# Mutations in a minibinder against a CopG family transcriptional regulator

The target is a CopG family transcriptional regulator from Actinomycetes.

Target sequence: MRRTSYYISQEAAEAMEEAVGQVVEALGGQIPKHVALSALIMAGAGQVPQVTAKLTEDQRAQLAERISALDGTEQGP

Starting binder sequence: MSLVELMKNIAEEFASIKLASLGLSLDEKNYMEVEYEDGRAIVYFYYRTEDGEEILIASVTELDDGMLRIDVNFFEEN

All structures and all changes in binding described here come from computation, not from measurement.

## 1. Arg69Lys and Phe74Trp

For the Arg69Lys and Phe74Trp variant, the predicted interface is about as strong as that of the starting binder, which remains the parent sequence. Both positions lie on binder strand 4, which pairs with the target's N-terminal strand. Lys69 rests against target Tyr7 as the arginine does, though its positive charge sits near target Arg3. Trp74 keeps the phenylalanine's packing and backbone hydrogen bond with target Arg2.

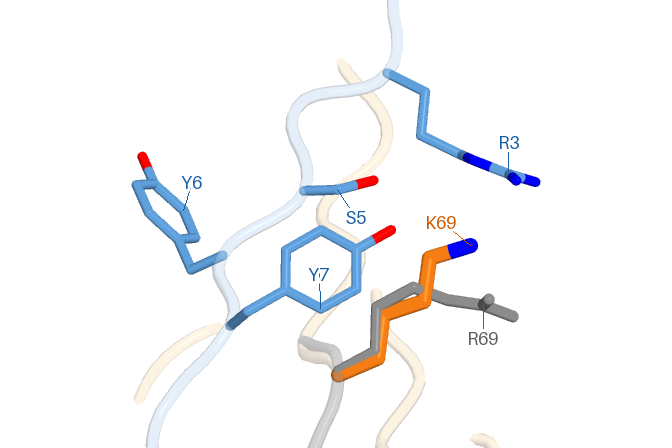
Arg69Lys beside target Arg3, Ser5, Tyr6 and Tyr7, with the old side chain in gray, the new one in orange and target residues in blue. Throughout, dashed lines are the polar contacts of just the one model drawn; the description keeps to bonds found in a majority of the models.

## 2. Glu54Asp

Glu54Asp leaves the binder's modelled hold on the target about as it was, and is not kept. The mutation shortens an acidic side chain on binder strand 3, where neither version makes lasting contact with the target.

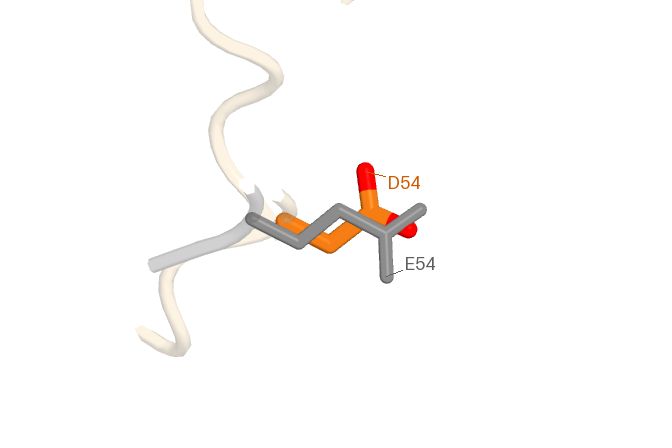
Glu54Asp, with no target residue near enough to be drawn.

## 3. Glu13Ala and Asn73Thr

With Glu13Ala and Asn73Thr, the predicted binding outlook is strongly negative, and the parent sequence stands. In the parent, Glu13 on binder helix 1 forms a salt bridge with target Lys33, while Asn73 on strand 4 only grazes target Met1, Arg2 and Arg3. The variant cannot be placed reliably on the target, so its contacts are unknown. Loss of the salt bridge is a plausible cause, but this step does not separate the two mutations.

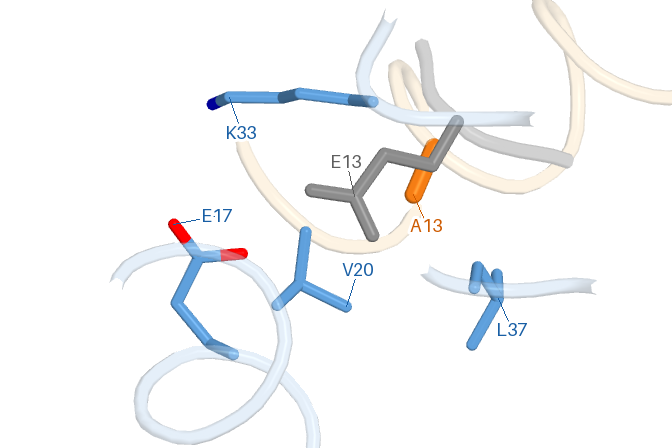
Glu13Ala with target Glu17, Val20, Lys33 and Leu37.

## 4. Arg69Trp

According to the prediction, the Arg69Trp variant binds much like the parent sequence, which is retained. The indole on strand 4 preserves the contact with target Tyr7 and also reaches target Ser5, while binder Phe75 loses touch with target Met1. A positive charge appears dispensable at position 69.

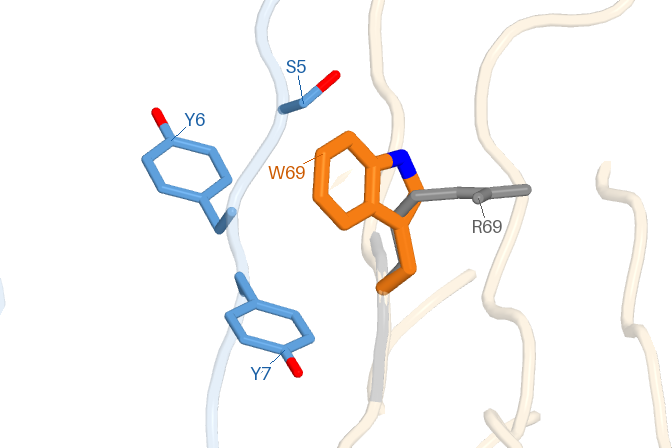
Arg69Trp beside target Ser5, Tyr6 and Tyr7.

## 5. Leu6Phe

With the parent sequence as the baseline, Leu6Phe lowers predicted affinity and is dropped. Either side chain on binder helix 1 lies against Ala13, Glu14 and Glu17 of a target helix. Elsewhere, however, binder Asn9, Ile10 and Phe75 lose their respective contacts with target Glu17, Met16 and Met1. The bulkier ring may keep the neighboring helices from settling together.

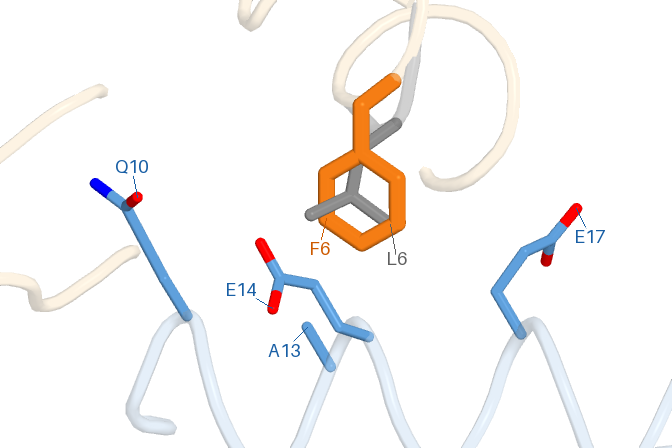
Leu6Phe with target Gln10, Ala13, Glu14 and Glu17.

## 6. Lys18Glu

For the Lys18Glu variant, the computed interface is stronger, and this design becomes the parent sequence. The mutation reverses a charge on binder helix 1, yet neither lysine nor glutamate touches the target consistently. Binder Phe74 gains a contact with target Thr4, but the contacts offer no direct explanation for the improvement.

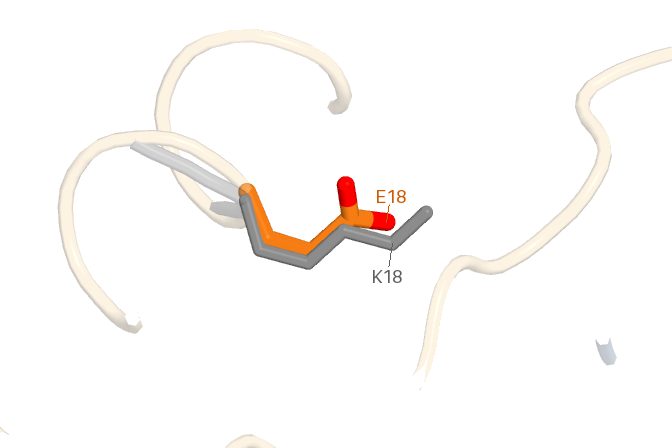
Lys18Glu, with no target residue within drawing range.

## 7. Glu13Leu

Glu13Leu leaves the predicted hold on the target looser than that of the parent sequence, and is not carried forward. The parent's glutamate lies against target Lys33, close to the like charge of target Glu17. Leucine removes that possible repulsion and touches target Val20, Lys33 and Leu37.

Along helix 1, binder Phe14 trades target Leu37 for Met16, and target His34 loses binder Ile17 but gains binder Ala20. The added nonpolar contact apparently does not make up for these shifts and for the missing negative charge beside target Lys33.

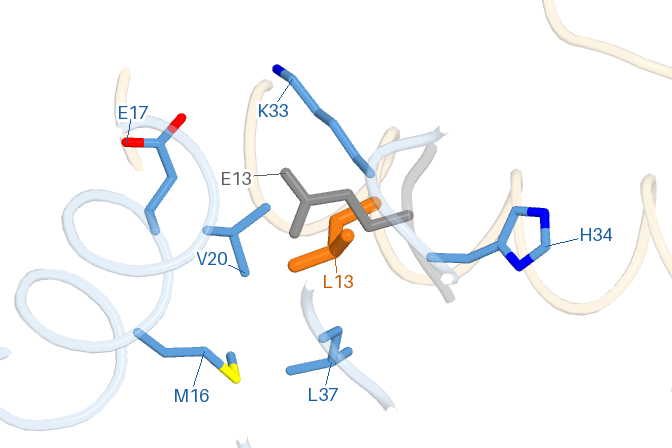
Glu13Leu among target Met16, Glu17, Val20, Lys33, His34 and Leu37.

## 8. Glu54Asp

For Glu54Asp, now made alongside the retained Lys18Glu, the expected effect on binding is neutral, and the parent sequence is unchanged. As in step 2, this strand 3 position has no stable contact with the target in either form.

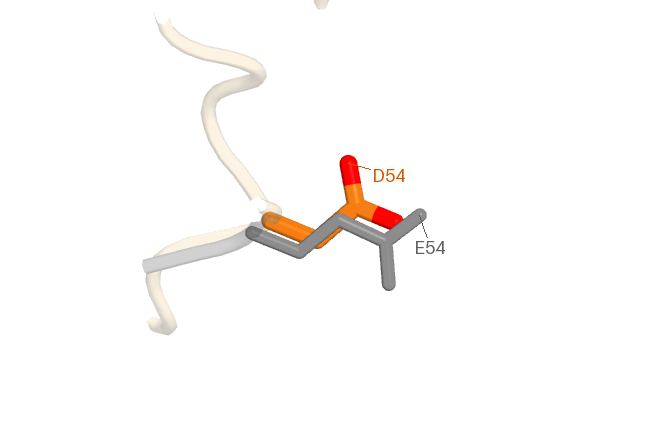
Glu54Asp, with no target residue close enough to appear.

## 9. Ser16Ala and Ala20Glu

According to the prediction, the Ser16Ala and Ala20Glu variant binds better than the parent sequence, and both mutations join Lys18Glu in the new parent. Both positions on binder helix 1 face target His34. Ala16 keeps the serine's contact with it, while Glu20 forms a hydrogen bond with a histidine that the former alanine hardly reaches. Binder Ile10 also gains contact with target Glu17.

A carboxylate is a good partner for a histidine ring, and alanine favors a helix more than serine does. Either effect could contribute, and neither mutation is tested alone.

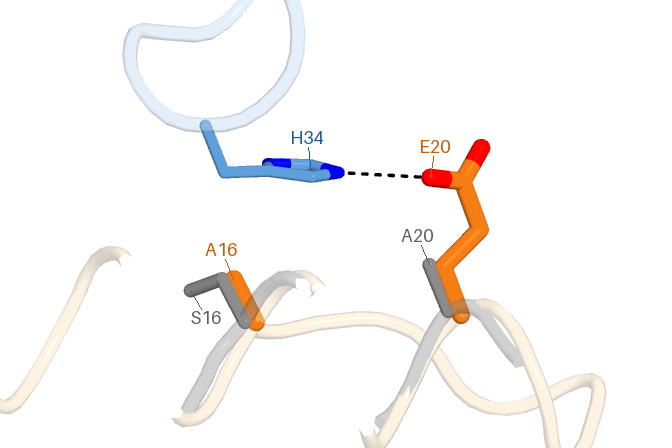
Ser16Ala and Ala20Glu beside target His34.

## 10. Leu6Tyr and Phe14Leu

Relative to the parent sequence, Leu6Tyr with Phe14Leu lowers computed affinity, and the pair is discarded. On binder helix 1, Tyr6 keeps target Glu14 and Glu17 and adds a hydrogen bond to target Glu18, but gives up target Ala13. Binder Phe14 rests against target Tyr6 and Leu37, whereas the smaller leucine only brushes Leu37.

Lost nonpolar packing may outweigh the new hydrogen bond. Step 5 also argues against a ring at binder position 6, although the share of each mutation here is unknown.

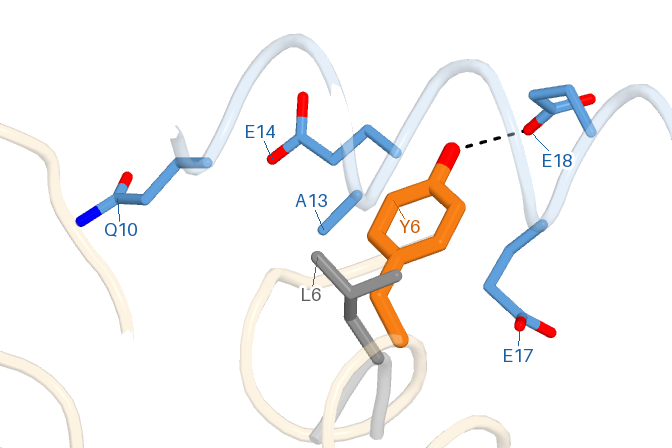
Leu6Tyr with target Gln10, Ala13, Glu14, Glu17 and Glu18.

## 11. Glu13Ala and Phe75Tyr

For the Glu13Ala and Phe75Tyr variant, the modelled interface is far weaker, and the parent sequence stays. Alanine at binder position 13 loses the salt bridge to target Lys33 and makes only glancing contact with target His34 and Leu37. Tyr75, in the binder's terminal loop, meets target Met1 as the phenylalanine does. Target Glu17 gains contact with binder Met1 and a hydrogen bond from binder Asn9, but loses binder Ile10.

Glu13Ala is common to the large losses here and in step 3, which makes it the likely cause, though neither step isolates it.

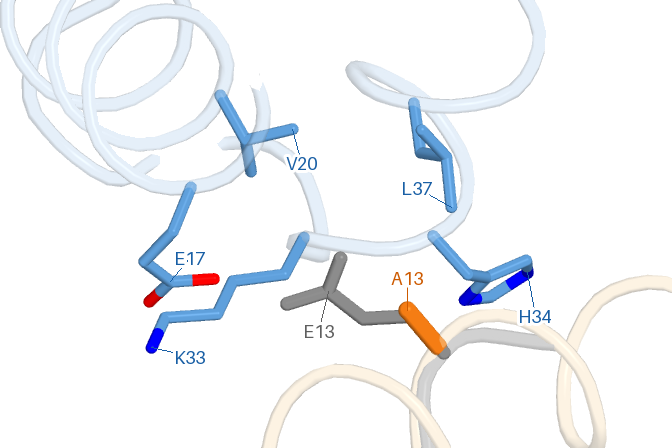
Glu13Ala with target Glu17, Val20, Lys33, His34 and Leu37.

## 12. Ile17His

Ile17His loosens the binder's predicted hold compared with the parent sequence, and is not kept. Ile17 on binder helix 1 fits against target His34 and Leu37, whereas histidine only skims target His34 and Ser38. The parent's salt bridge between binder Asp71 and target Arg3 also disappears. A flat, polar ring seems a poor substitute for a branched hydrocarbon on this patch.

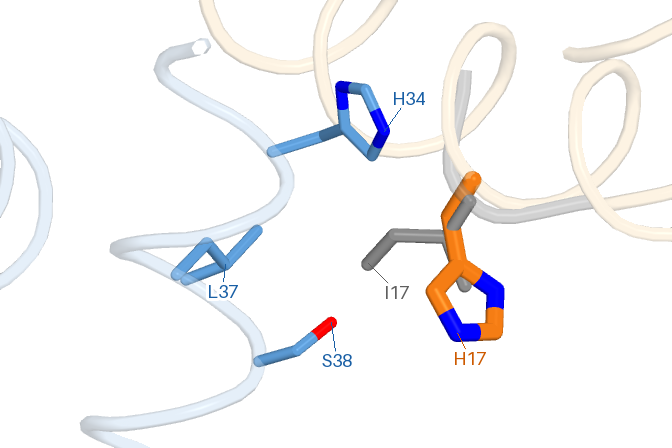
Ile17His beside target His34, Leu37 and Ser38.

## 13. Arg69Tyr and Phe74Gln

The computed binding outlook for Arg69Tyr with Phe74Gln is neutral, so the parent sequence is retained. On strand 4, Tyr69 forms a hydrogen bond with target Ser5 but loses the arginine's contact with target Tyr7. Gln74 replaces packing against target Thr4 with a hydrogen bond and keeps the backbone bond to target Arg2. Binder Asp65 gains a hydrogen bond to target Tyr7, while binder Asp71 loses its packing against target Arg3. These exchanges appear roughly to cancel.

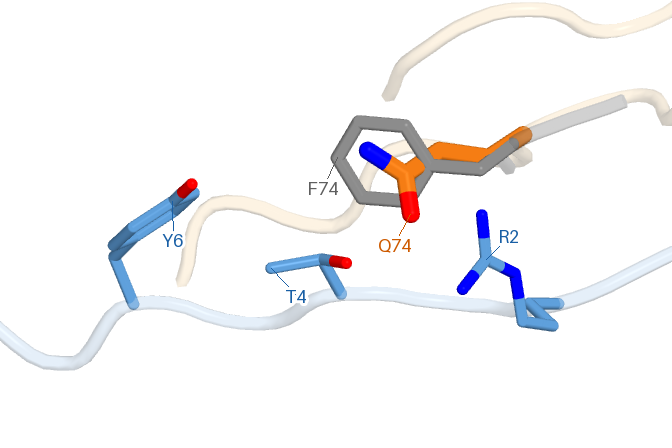
Phe74Gln with target Arg2, Thr4 and Tyr6.

## 14. Val72Ala

The Val72Ala variant is predicted to bind worse than the parent sequence, and is set aside. Both residues make the same backbone hydrogen bond from strand 4 to target Thr4, so the contacts do not explain the loss. One possibility is that β-branched valine holds the strand in its pairing conformation better than alanine does.

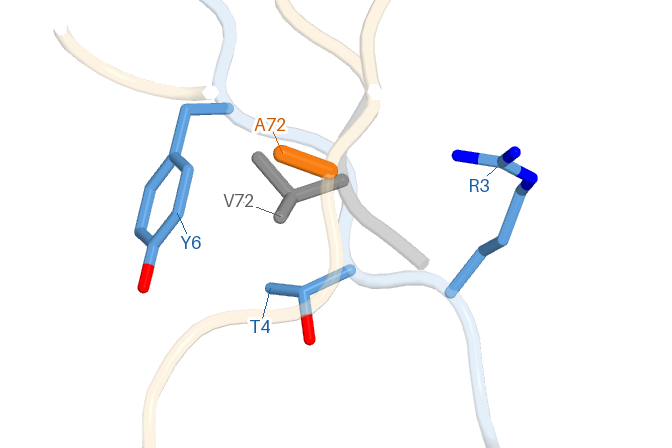
Val72Ala beside target Arg3, Thr4 and Tyr6.

## 15. Phe74Asp

Phe74Asp keeps expected affinity near that of the parent sequence, and is not adopted. The residue now leans against target Arg2 instead of Thr4, and its backbone hydrogen bond to Arg2 persists. Together with steps 1 and 13, this suggests that the backbone matters more than the side chain at this end of strand 4.

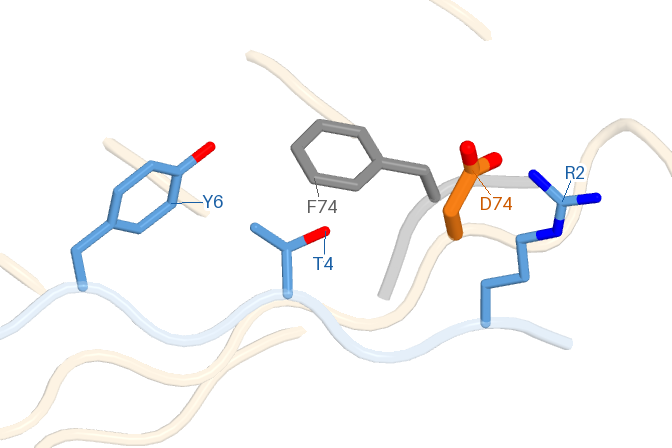
Phe74Asp with target Arg2, Thr4 and Tyr6.

## 16. Leu68Met

For the Leu68Met variant, the predicted interface is about as strong as that of the parent sequence, which stands. Methionine on strand 4 keeps the backbone hydrogen bond to target Ile8 and the contact with target Gln10, and adds packing against target Ile8 and Ala13. Binder Ile10 and Met67 lose target Glu17 and Tyr7, respectively, which may offset the gain.

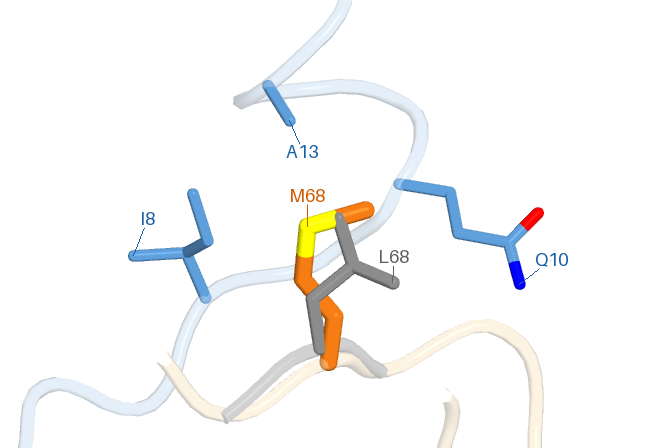
Leu68Met with target Ile8, Gln10 and Ala13.

## Final design and interface preferences

The best design is that of step 9, carrying Ser16Ala, Lys18Glu and Ala20Glu. It is predicted to bind far better than the starting binder, and its interface is modelled with confidence.

Final binder sequence: MSLVELMKNIAEEFAAIELESLGLSLDEKNYMEVEYEDGRAIVYFYYRTEDGEEILIASVTELDDGMLRIDVNFFEEN

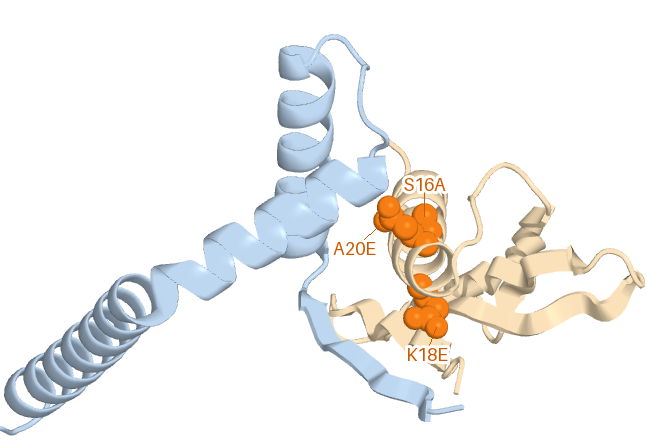
The final complex, with the target in pale blue, the binder in pale orange and the Ser16Ala, Lys18Glu and Ala20Glu side chains as orange spheres.

The predictions favor a binder strand whose residues 68, 70, 72 and 74 pair through the backbone with target Ile8, Tyr6, Thr4 and Arg2. Valine is preferred to alanine at binder position 72. Positions 69 and 74 accept varied side chains, and position 68 accepts methionine, without clear gain.

On binder helix 1, the predictions favor glutamate at position 13 beside target Lys33, leucine at 6 against the target helix, and isoleucine at 17 against target His34 and Leu37. Binder Phe14, which spans target Tyr6 and Leu37, is probably worth preserving. Binder Ala16 and Glu20 are favored as a pair at target His34, and binder Glu18 is favored despite lacking a steady contact. The changes to avoid, on this computed evidence, are aromatic rings at position 6, removal of the acid at 13, histidine at 17 and alanine at 72.